A loop phenylalanine, the first of an adjacent pair, marked the site on the Mycobacteriaceae anti-sigma factor antagonist against which variants of a 90-residue minibinder were compared. All structures and outcomes described here were computed, not measured, and real binding may differ.

Target sequence: MRLLAVEHEAHDDVVIVSVKGDVDSSNVGELAAHLATALELASAQPIRPVVIDLQAVDFFGSAALNAVLDCHEDAKAGGTSIRLVADHDQVLRPIQVTELDRVFDIYPTFAAALQRRRQ

Starting binder sequence: NKVALLLQKKGNKIYVIVMVVTGEKPKFTDLEFEPSEIGVPEDSTVEEIEKDDEAFNRIVELLKKNRKKLGLSKEELKRAIEKLKKERAQ

Co-folded model of the target and the binder:
């Protein structure tokens, strides 16, 4: 059973990408496409951050790490930023062991990520 | 330079995620194994595997067999394995 589900929603002050299920090399292209679209929306005026909600991710492998890191770099180049929402080891451990927690803004809850309104 | 490994499980497969950092941007590669390839039961948890000395030795051998896929020189892999052994002994 294929379990990856990705959606994005553009709002006045944020663009949200919701990711659910397993992210691996077989399906990461779907995630990358949604992230690219979200960044285009977020870079339009008014410029908005992108919140990537990873709370429902069950497997976060090397392909996912590469895609999110690429998204971070693309957001920076486009004048915006990303915020990650994650509170479980399947996502946090890869980020922590690589010290990417010094690079990414990571929030334990969706509400916390949204409350960071100014940069 | 830094090399880090972590284990994750998806279904009945074991993934060893290898991170290599040579600058500011890490590169990640997965190695995928069946539990039988590292000598553990199908229902082993990541925590149980991490504590299993024999499984660790088999993972080290699989890293050696996959060195080129990981993008590591022989010297880089040797240093990475030595570091992993030291960290595990602590």
């Amino acid at each position: 059973m294929r379990l990856l589900a990705v959606e994005h929603e553009a709002h006045d002050d944020v663009v949200i990408v919701s990711v659910k299920g397993d992210v691996d090399s077989s399906n990461v292209g779907e995630l990358a496409a949604h992230l690219a679209t979200a960044l285009e929306l977020a870079s339009a005026q008014p410029i908005r951050p992108v919140v990537i909600d990873l709370q429902a991710v069950d497997f976060f492998g090397s392909a996912a790490l590469n895609a999110v890191l690429d998204c971070h770099e693309d957001a920076k180049a486009g004048g915006t930023s990303i915020r990650l929402v994650a509170d479980h080891d399947q996502v946090l451990r890869p980020i922590q062991v690589t010290e990417l927690d010094r690079v990414f803004d990571i929030y334990p809850t969706f509400a916390a990520a949204l409350q960071r309104r100014r940069q | 330079n830094k090399v880090a490994l972590l284990l994750q499980k998806k279904g009945n497969k074991i993934y060893v995620i290898v991170m290599v950092v040579t600058g500011e941007k890490p590169k990640f590669t997965d190695l995928e194994f069946e539990p039988s390839e590292i000598g553990v039961p199908e229902d082993s948890t990541v925590e149980e595997i991490e504590k299993d000395d024999e499984a660790f030795n088999r993972i080290v051998e699989l890293l050696k067999k996959n060195r080129k896929k990981l993008g590591l020189s022989k010297e880089e892999l040797k240093r990475a394995i030595e570091k992993l052994k030291k960290e595990r002994a602590q």

In the starting model, the binder met the target mainly through three strands. Binder Q8, K10 and Y15 gathered around that phenylalanine, target F59, while binder I17, F28 and D30 lay against target S62. Binder L6 touched target P94 and V97, and binder M19 touched target T98. Salt bridges joined binder K2, K10, K25 and E50 to target E99, D24, D70 and R93, respectively. Each mutation was made in the running best, initially this starting binder.

## Mutant 1: D30L

Binder D30, on the third strand, rested against target S62 and hydrogen-bonded to it. Predicted affinity for the target after D30L was greatly reduced. The mutant could not be placed on the target with confidence. Leucine is similar in size to aspartate but has a nonpolar side chain, which suggested that the polar contact mattered.

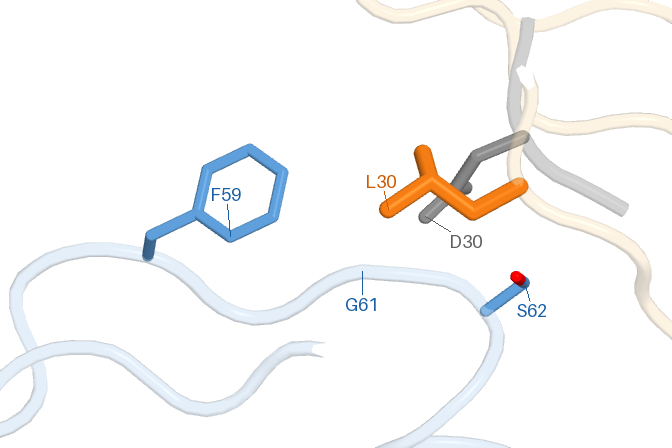
D30L near target F59, G61 and S62, with the old side chain in gray, the new one in orange and target residues in blue. These views use one predicted model apiece and draw its polar contacts as dashes; a bond that most other predictions lack is treated as absent in the text.

## Mutant 2: F28Y

Binder F28, also on the third strand, sat among target S62, L65, N66, T98 and L100, and its backbone hydrogen-bonded to N66. Given F28Y, modelled binding dropped. Tyrosine kept all these contacts, so the cost may have come from placing a hydroxyl in a partly hydrophobic pocket.

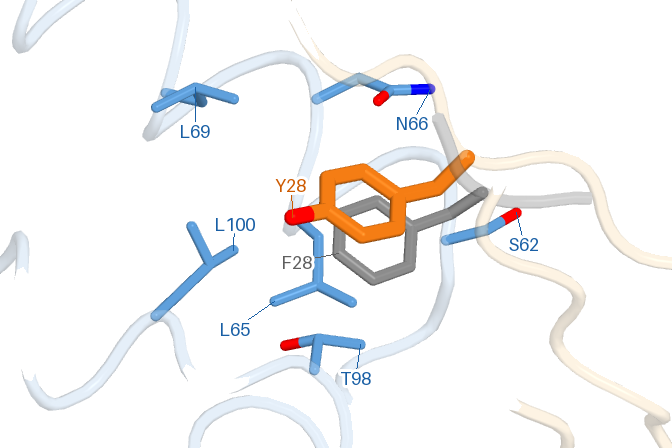
F28Y with target S62, L65, N66, L69, T98 and L100.

## Mutant 3: V46W

Binder V46, in the first helix, only grazed target R93. Predicted binding after V46W was worse than that of the running best. Tryptophan found no stable contact, and the salt bridge from binder E50 to target R93 disappeared. The bulky ring may have disturbed that nearby pairing.

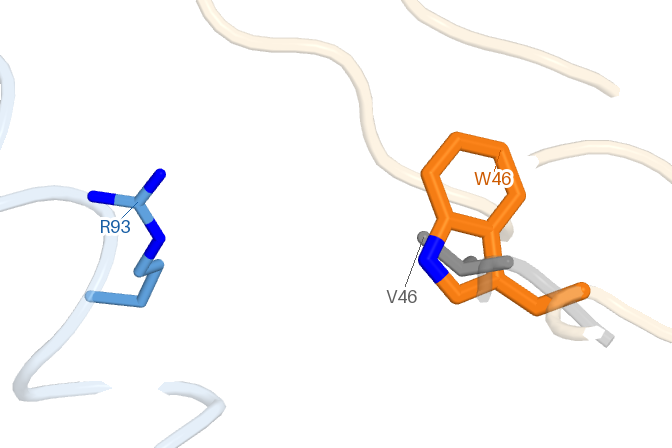
V46W beside target R93.

## Mutant 4: F28Q

F28Q put a flexible amide in place of the ring lying between target L65, T98 and their neighbours. Computed affinity was reduced. No reliable bound arrangement emerged, so new contacts could not be assigned. Glutamine presumably lacked the broad nonpolar face that suited this pocket.

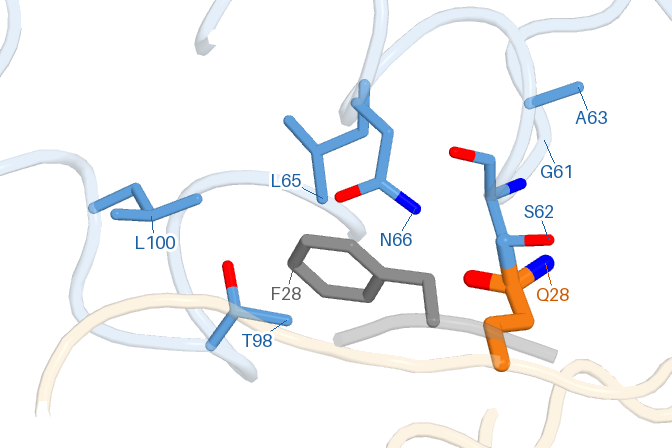
F28Q with target G61, S62, A63, L65, N66, T98 and L100.

## Mutant 5: K25F

Binder K25, in a loop, leaned on target L69 and formed a salt bridge with target D70. With K25F, expected binding fell. Phenylalanine touched target E73 instead, and binder Q8 lost its hydrogen bond to the backbone of target Q90. An uncharged ring was probably a poorer partner than lysine for this acidic stretch of helix.

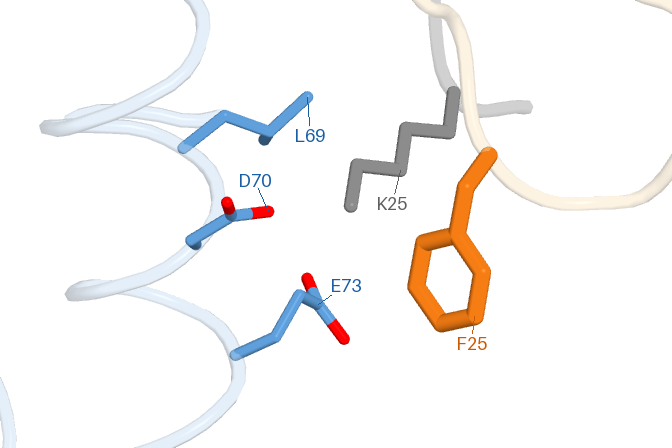
K25F alongside target L69, D70 and E73.

## Mutant 6: E76Q

Binder E76, in the third helix, had no lasting contact with the target. Binding after E76Q was predicted to be better than that of the running best, and the mutation was carried forward. Glutamine made no lasting contact either, and binder Q8 lost its bond to target Q90. The contacts did not explain the gain, though removing a negative charge might have suited a target that is acidic overall.

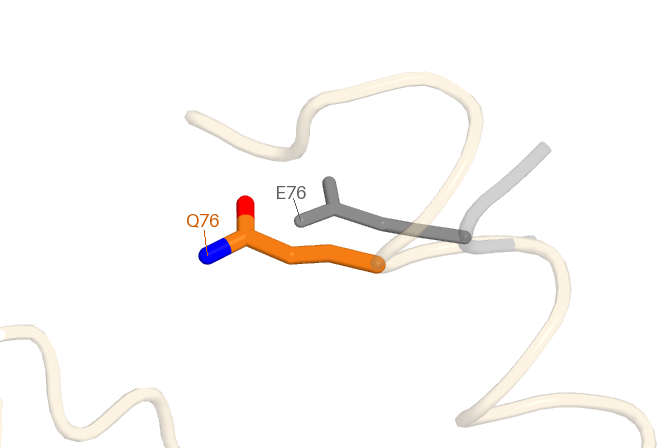
E76Q, with no target residue near enough to draw.

## Mutant 7: K83F

Binder K83, further along the third helix, also lacked a stable target partner. Predicted affinity after K83F improved, and the mutation joined E76Q in the running best. The new ring packed against target V97, while binder L6 lost contact with target R93 and V97. Binder K2 gained a hydrogen bond to the backbone of target T98, and binder F28 reached target L69. Covering the hydrophobic valine with a ring was a plausible source of the gain.

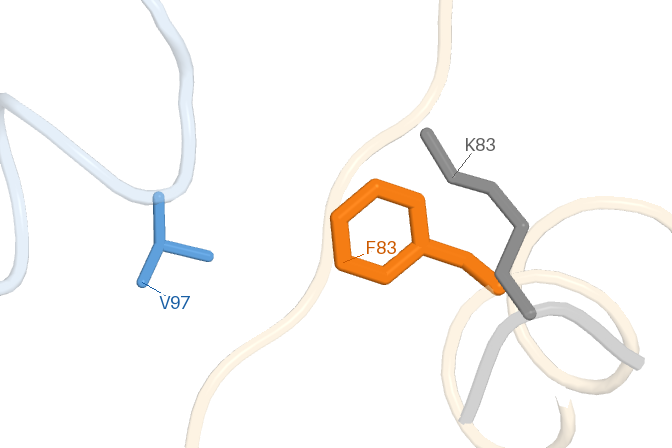
K83F beside target V97.

## Mutant 8: F28W

Binder F28 now touched target L69 as well as S62, L65, N66, T98 and L100. Given F28W, modelled binding dropped sharply. Tryptophan retained the same partners and the backbone hydrogen bond. Elsewhere, binder K2 lost its bond to target T98, while binder L6, Q8 and I17 gained contacts with target R93, Q90 and G61, respectively. These shifts did not account for so large a loss, but the bigger ring may have fitted the pocket poorly.

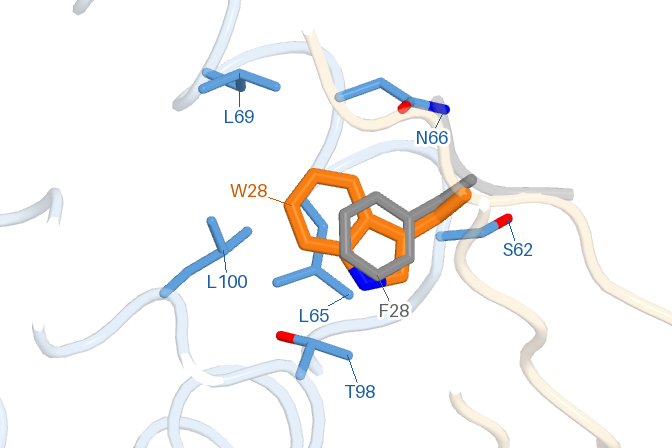
F28W with target S62, L65, N66, L69, T98 and L100.

## Mutant 9: F28Y

F28Y was made again, now alongside E76Q and K83F, where the phenylalanine's contacts included target L69. Predicted binding was far worse than that of the running best. Tyrosine formed a hydrogen bond to target T98 but no longer touched L69, and binder K2 lost its bond to the T98 backbone. The new bond apparently did not repay the cost of accommodating the hydroxyl.

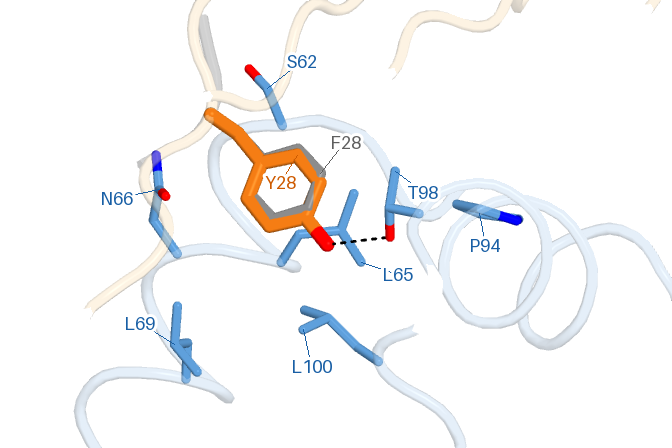
F28Y with target S62, L65, N66, L69, P94, T98 and L100.

## Mutant 10: S44A

Binder S44 lay in a loop without any persistent target contact. Computed affinity after S44A was essentially unchanged, and the mutation was not kept. Alanine likewise had no partner, suggesting that the serine hydroxyl contributed little. The bond from binder K2 to target T98 was lost here without evident cost.

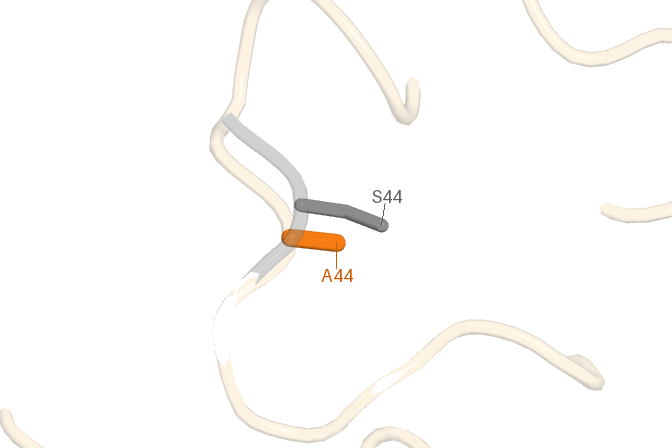
S44A, with no target residue within drawing range.

## Mutant 11: F28H

F28H placed a smaller, more polar ring where phenylalanine had met target L65, L69, L100 and the residues around them. Expected binding fell steeply. The model gave no trustworthy placement of the binder. Aromatic character alone seemed insufficient, probably because histidine's nitrogens were poorly matched to a pocket lined with leucines.

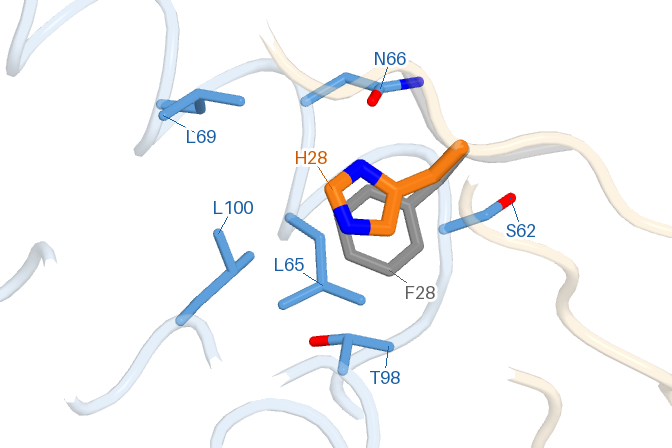
F28H with target S62, L65, N66, L69, T98 and L100.

## Mutant 12: D30E

D30E lengthened by one carbon the acidic side chain that hydrogen-bonded to target S62. Modelled binding was worse than that of the running best. Glutamate kept the S62 contacts and added a bond to that residue's backbone, while binder I17 gained contact with target G61. The contacts offered no clear reason for the decline, although the longer side chain may have been more costly to hold in place.

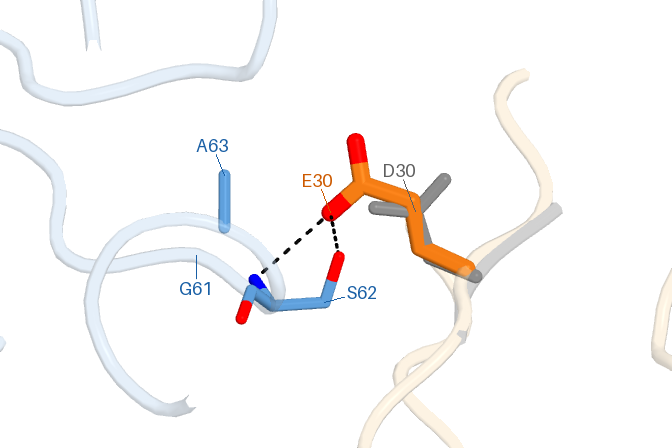
D30E near target G61, S62 and A63.

## Mutant 13: D30K

D30K exchanged the short, acidic partner of target S62 for a long, basic one. Predicted affinity was greatly reduced, and the binder's position on the target became uncertain. Together with the leucine and glutamate mutants, this suggested that both negative charge and short reach mattered. Target S62 lay at the start of a helix, a setting that generally suits a carboxylate.

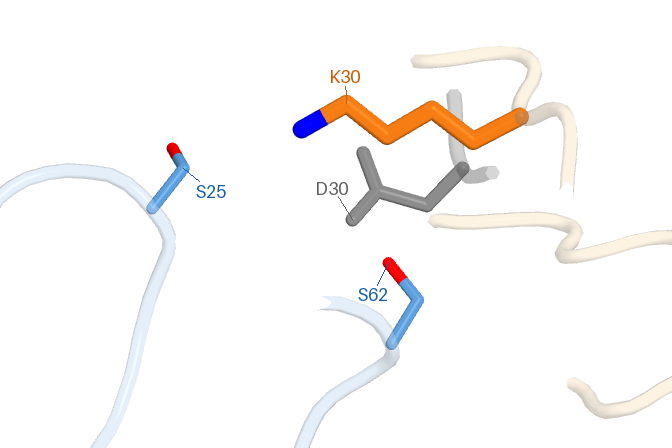
D30K with target S25 and S62.

## Mutant 14: L5P

Binder L5, on the first strand, made only glancing contact with target V97. Given L5P, computed binding dropped. Proline brushed V97 in much the same way, so the cause probably lay within the binder. Proline lacks a backbone amide hydrogen and may have distorted a strand that carried several interface residues.

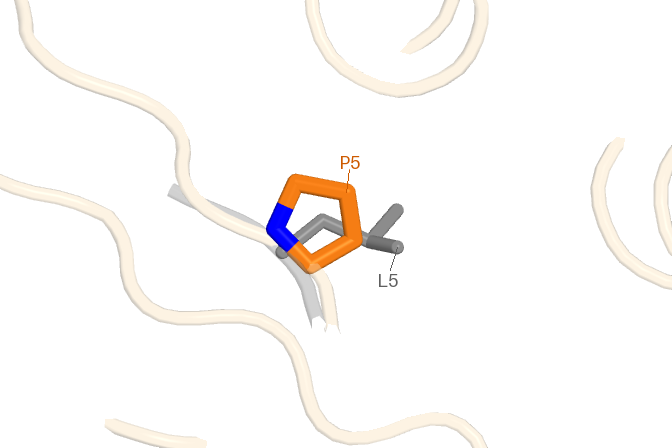
L5P, with no target residue close enough to show.

## Mutant 15: I38V

Binder I38, a loop residue, did not consistently touch the target. Predicted binding after I38V was on par with that of the running best, which was retained. Valine also stayed out of the interface, so the missing methyl group seemed unimportant. Binder Q8 and I17 regained contacts with target Q90 and G61, respectively, to no clear benefit.

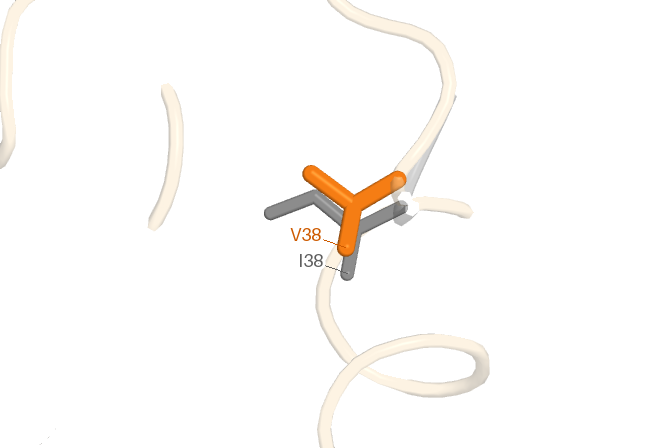
I38V, with the target too distant to draw.

## Mutant 16: K9M

Binder K9, on the first strand, just skimmed target F59. Expected affinity after K9M was about the same, and lysine was kept. Methionine lightly touched target F59 and Q90. The neighbouring binder Q8 traded target F59 for packing against P94 and hydrogen bonds with Q90, while binder I17 lost target S62. These gains and losses may have offset one another.

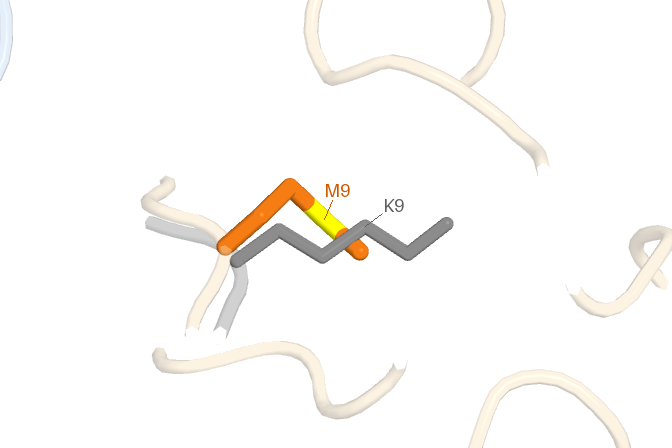
K9M, with no target residue near enough to include.

## Mutant 17: I17V

Binder I17, on the second strand, rested against target S62. Given I17V, modelled binding rose, and the mutation entered the running best. Valine maintained the S62 contact, while binder K2 lost its bond to the backbone of target T98. No new contact explained the improvement, but a smaller branched side chain may have let the strands settle more comfortably against the target.

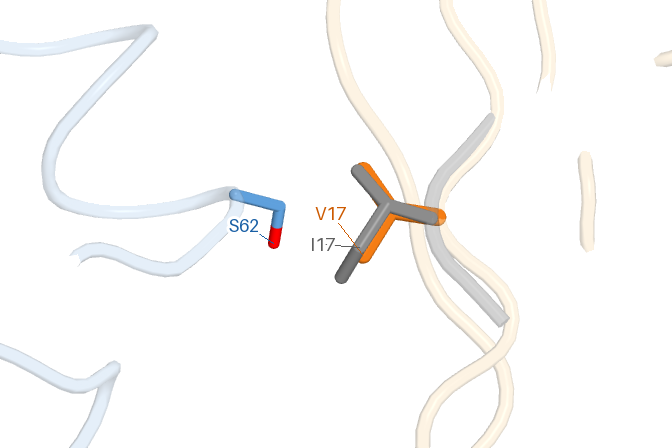
I17V beside target S62.

## Mutant 18: F28D

F28D introduced a short, charged side chain where the ring had touched target S62, L65, N66, L69, T98 and L100. Predicted binding was far worse than that of the running best. Aspartate held no stable target contact, and binder P26 lost target L69. Binder M19 gained contacts with target S62 and L65, and binder A4 with target V97. The interface appeared to have shifted, probably because burying a carboxylate among leucines is unfavorable.

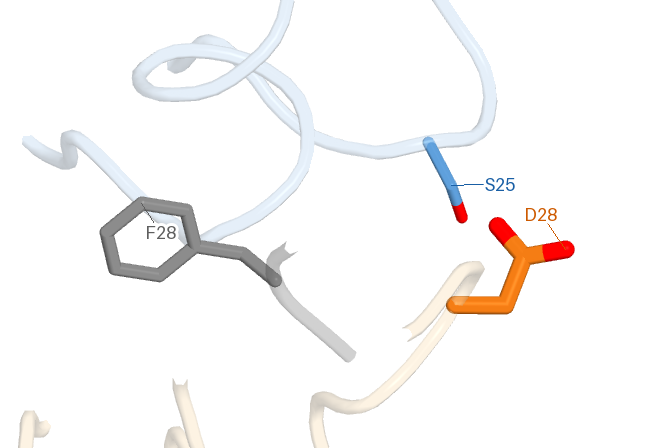
F28D near target S25, with the old binder superimposed on the new pose.

## The resulting design

The overall best was mutant 17, which combined E76Q, K83F and I17V. It was predicted to bind far better than the starting binder, and its interface was modelled with confidence.

Final binder sequence: NKVALLLQKKGNKIYVVVMVVTGEKPKFTDLEFEPSEIGVPEDSTVEEIEKDDEAFNRIVELLKKNRKKLGLSKEQLKRAIEFLKKERAQ

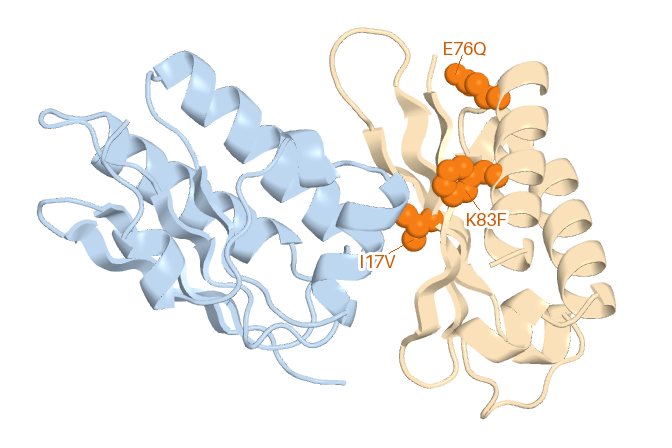
The whole final complex, with the target in pale blue, the binder in pale orange and side chains that differ from the start as orange spheres.

## What the predictions favored

The predictions depended most clearly on two positions of the binder's third strand. At position 28 they favored phenylalanine, set among target S62, L65, N66, L69, T98 and L100, with a backbone hydrogen bond to N66. At position 30 they favored aspartate, hydrogen-bonded to target S62. Around this core, they preferred valine to isoleucine at binder position 17, a hydrophobic ring at 83 against target V97, and lysine at 25 opposite target D70. Neutral glutamine was favored over glutamate at binder position 76, despite having no stable contact.

The final model also retained binder Q8, K10 and Y15 around target F59, and the salt bridges from binder K2, K10 and E50 to target E99, D24 and R93, although none of these positions was mutated. The predictions disfavored larger, more polar or charged residues at binder position 28, and longer, nonpolar or basic ones at 30. They also argued against phenylalanine at 25, proline at 5 in the first strand, and a bulky ring at 46 beside the salt bridge to target R93.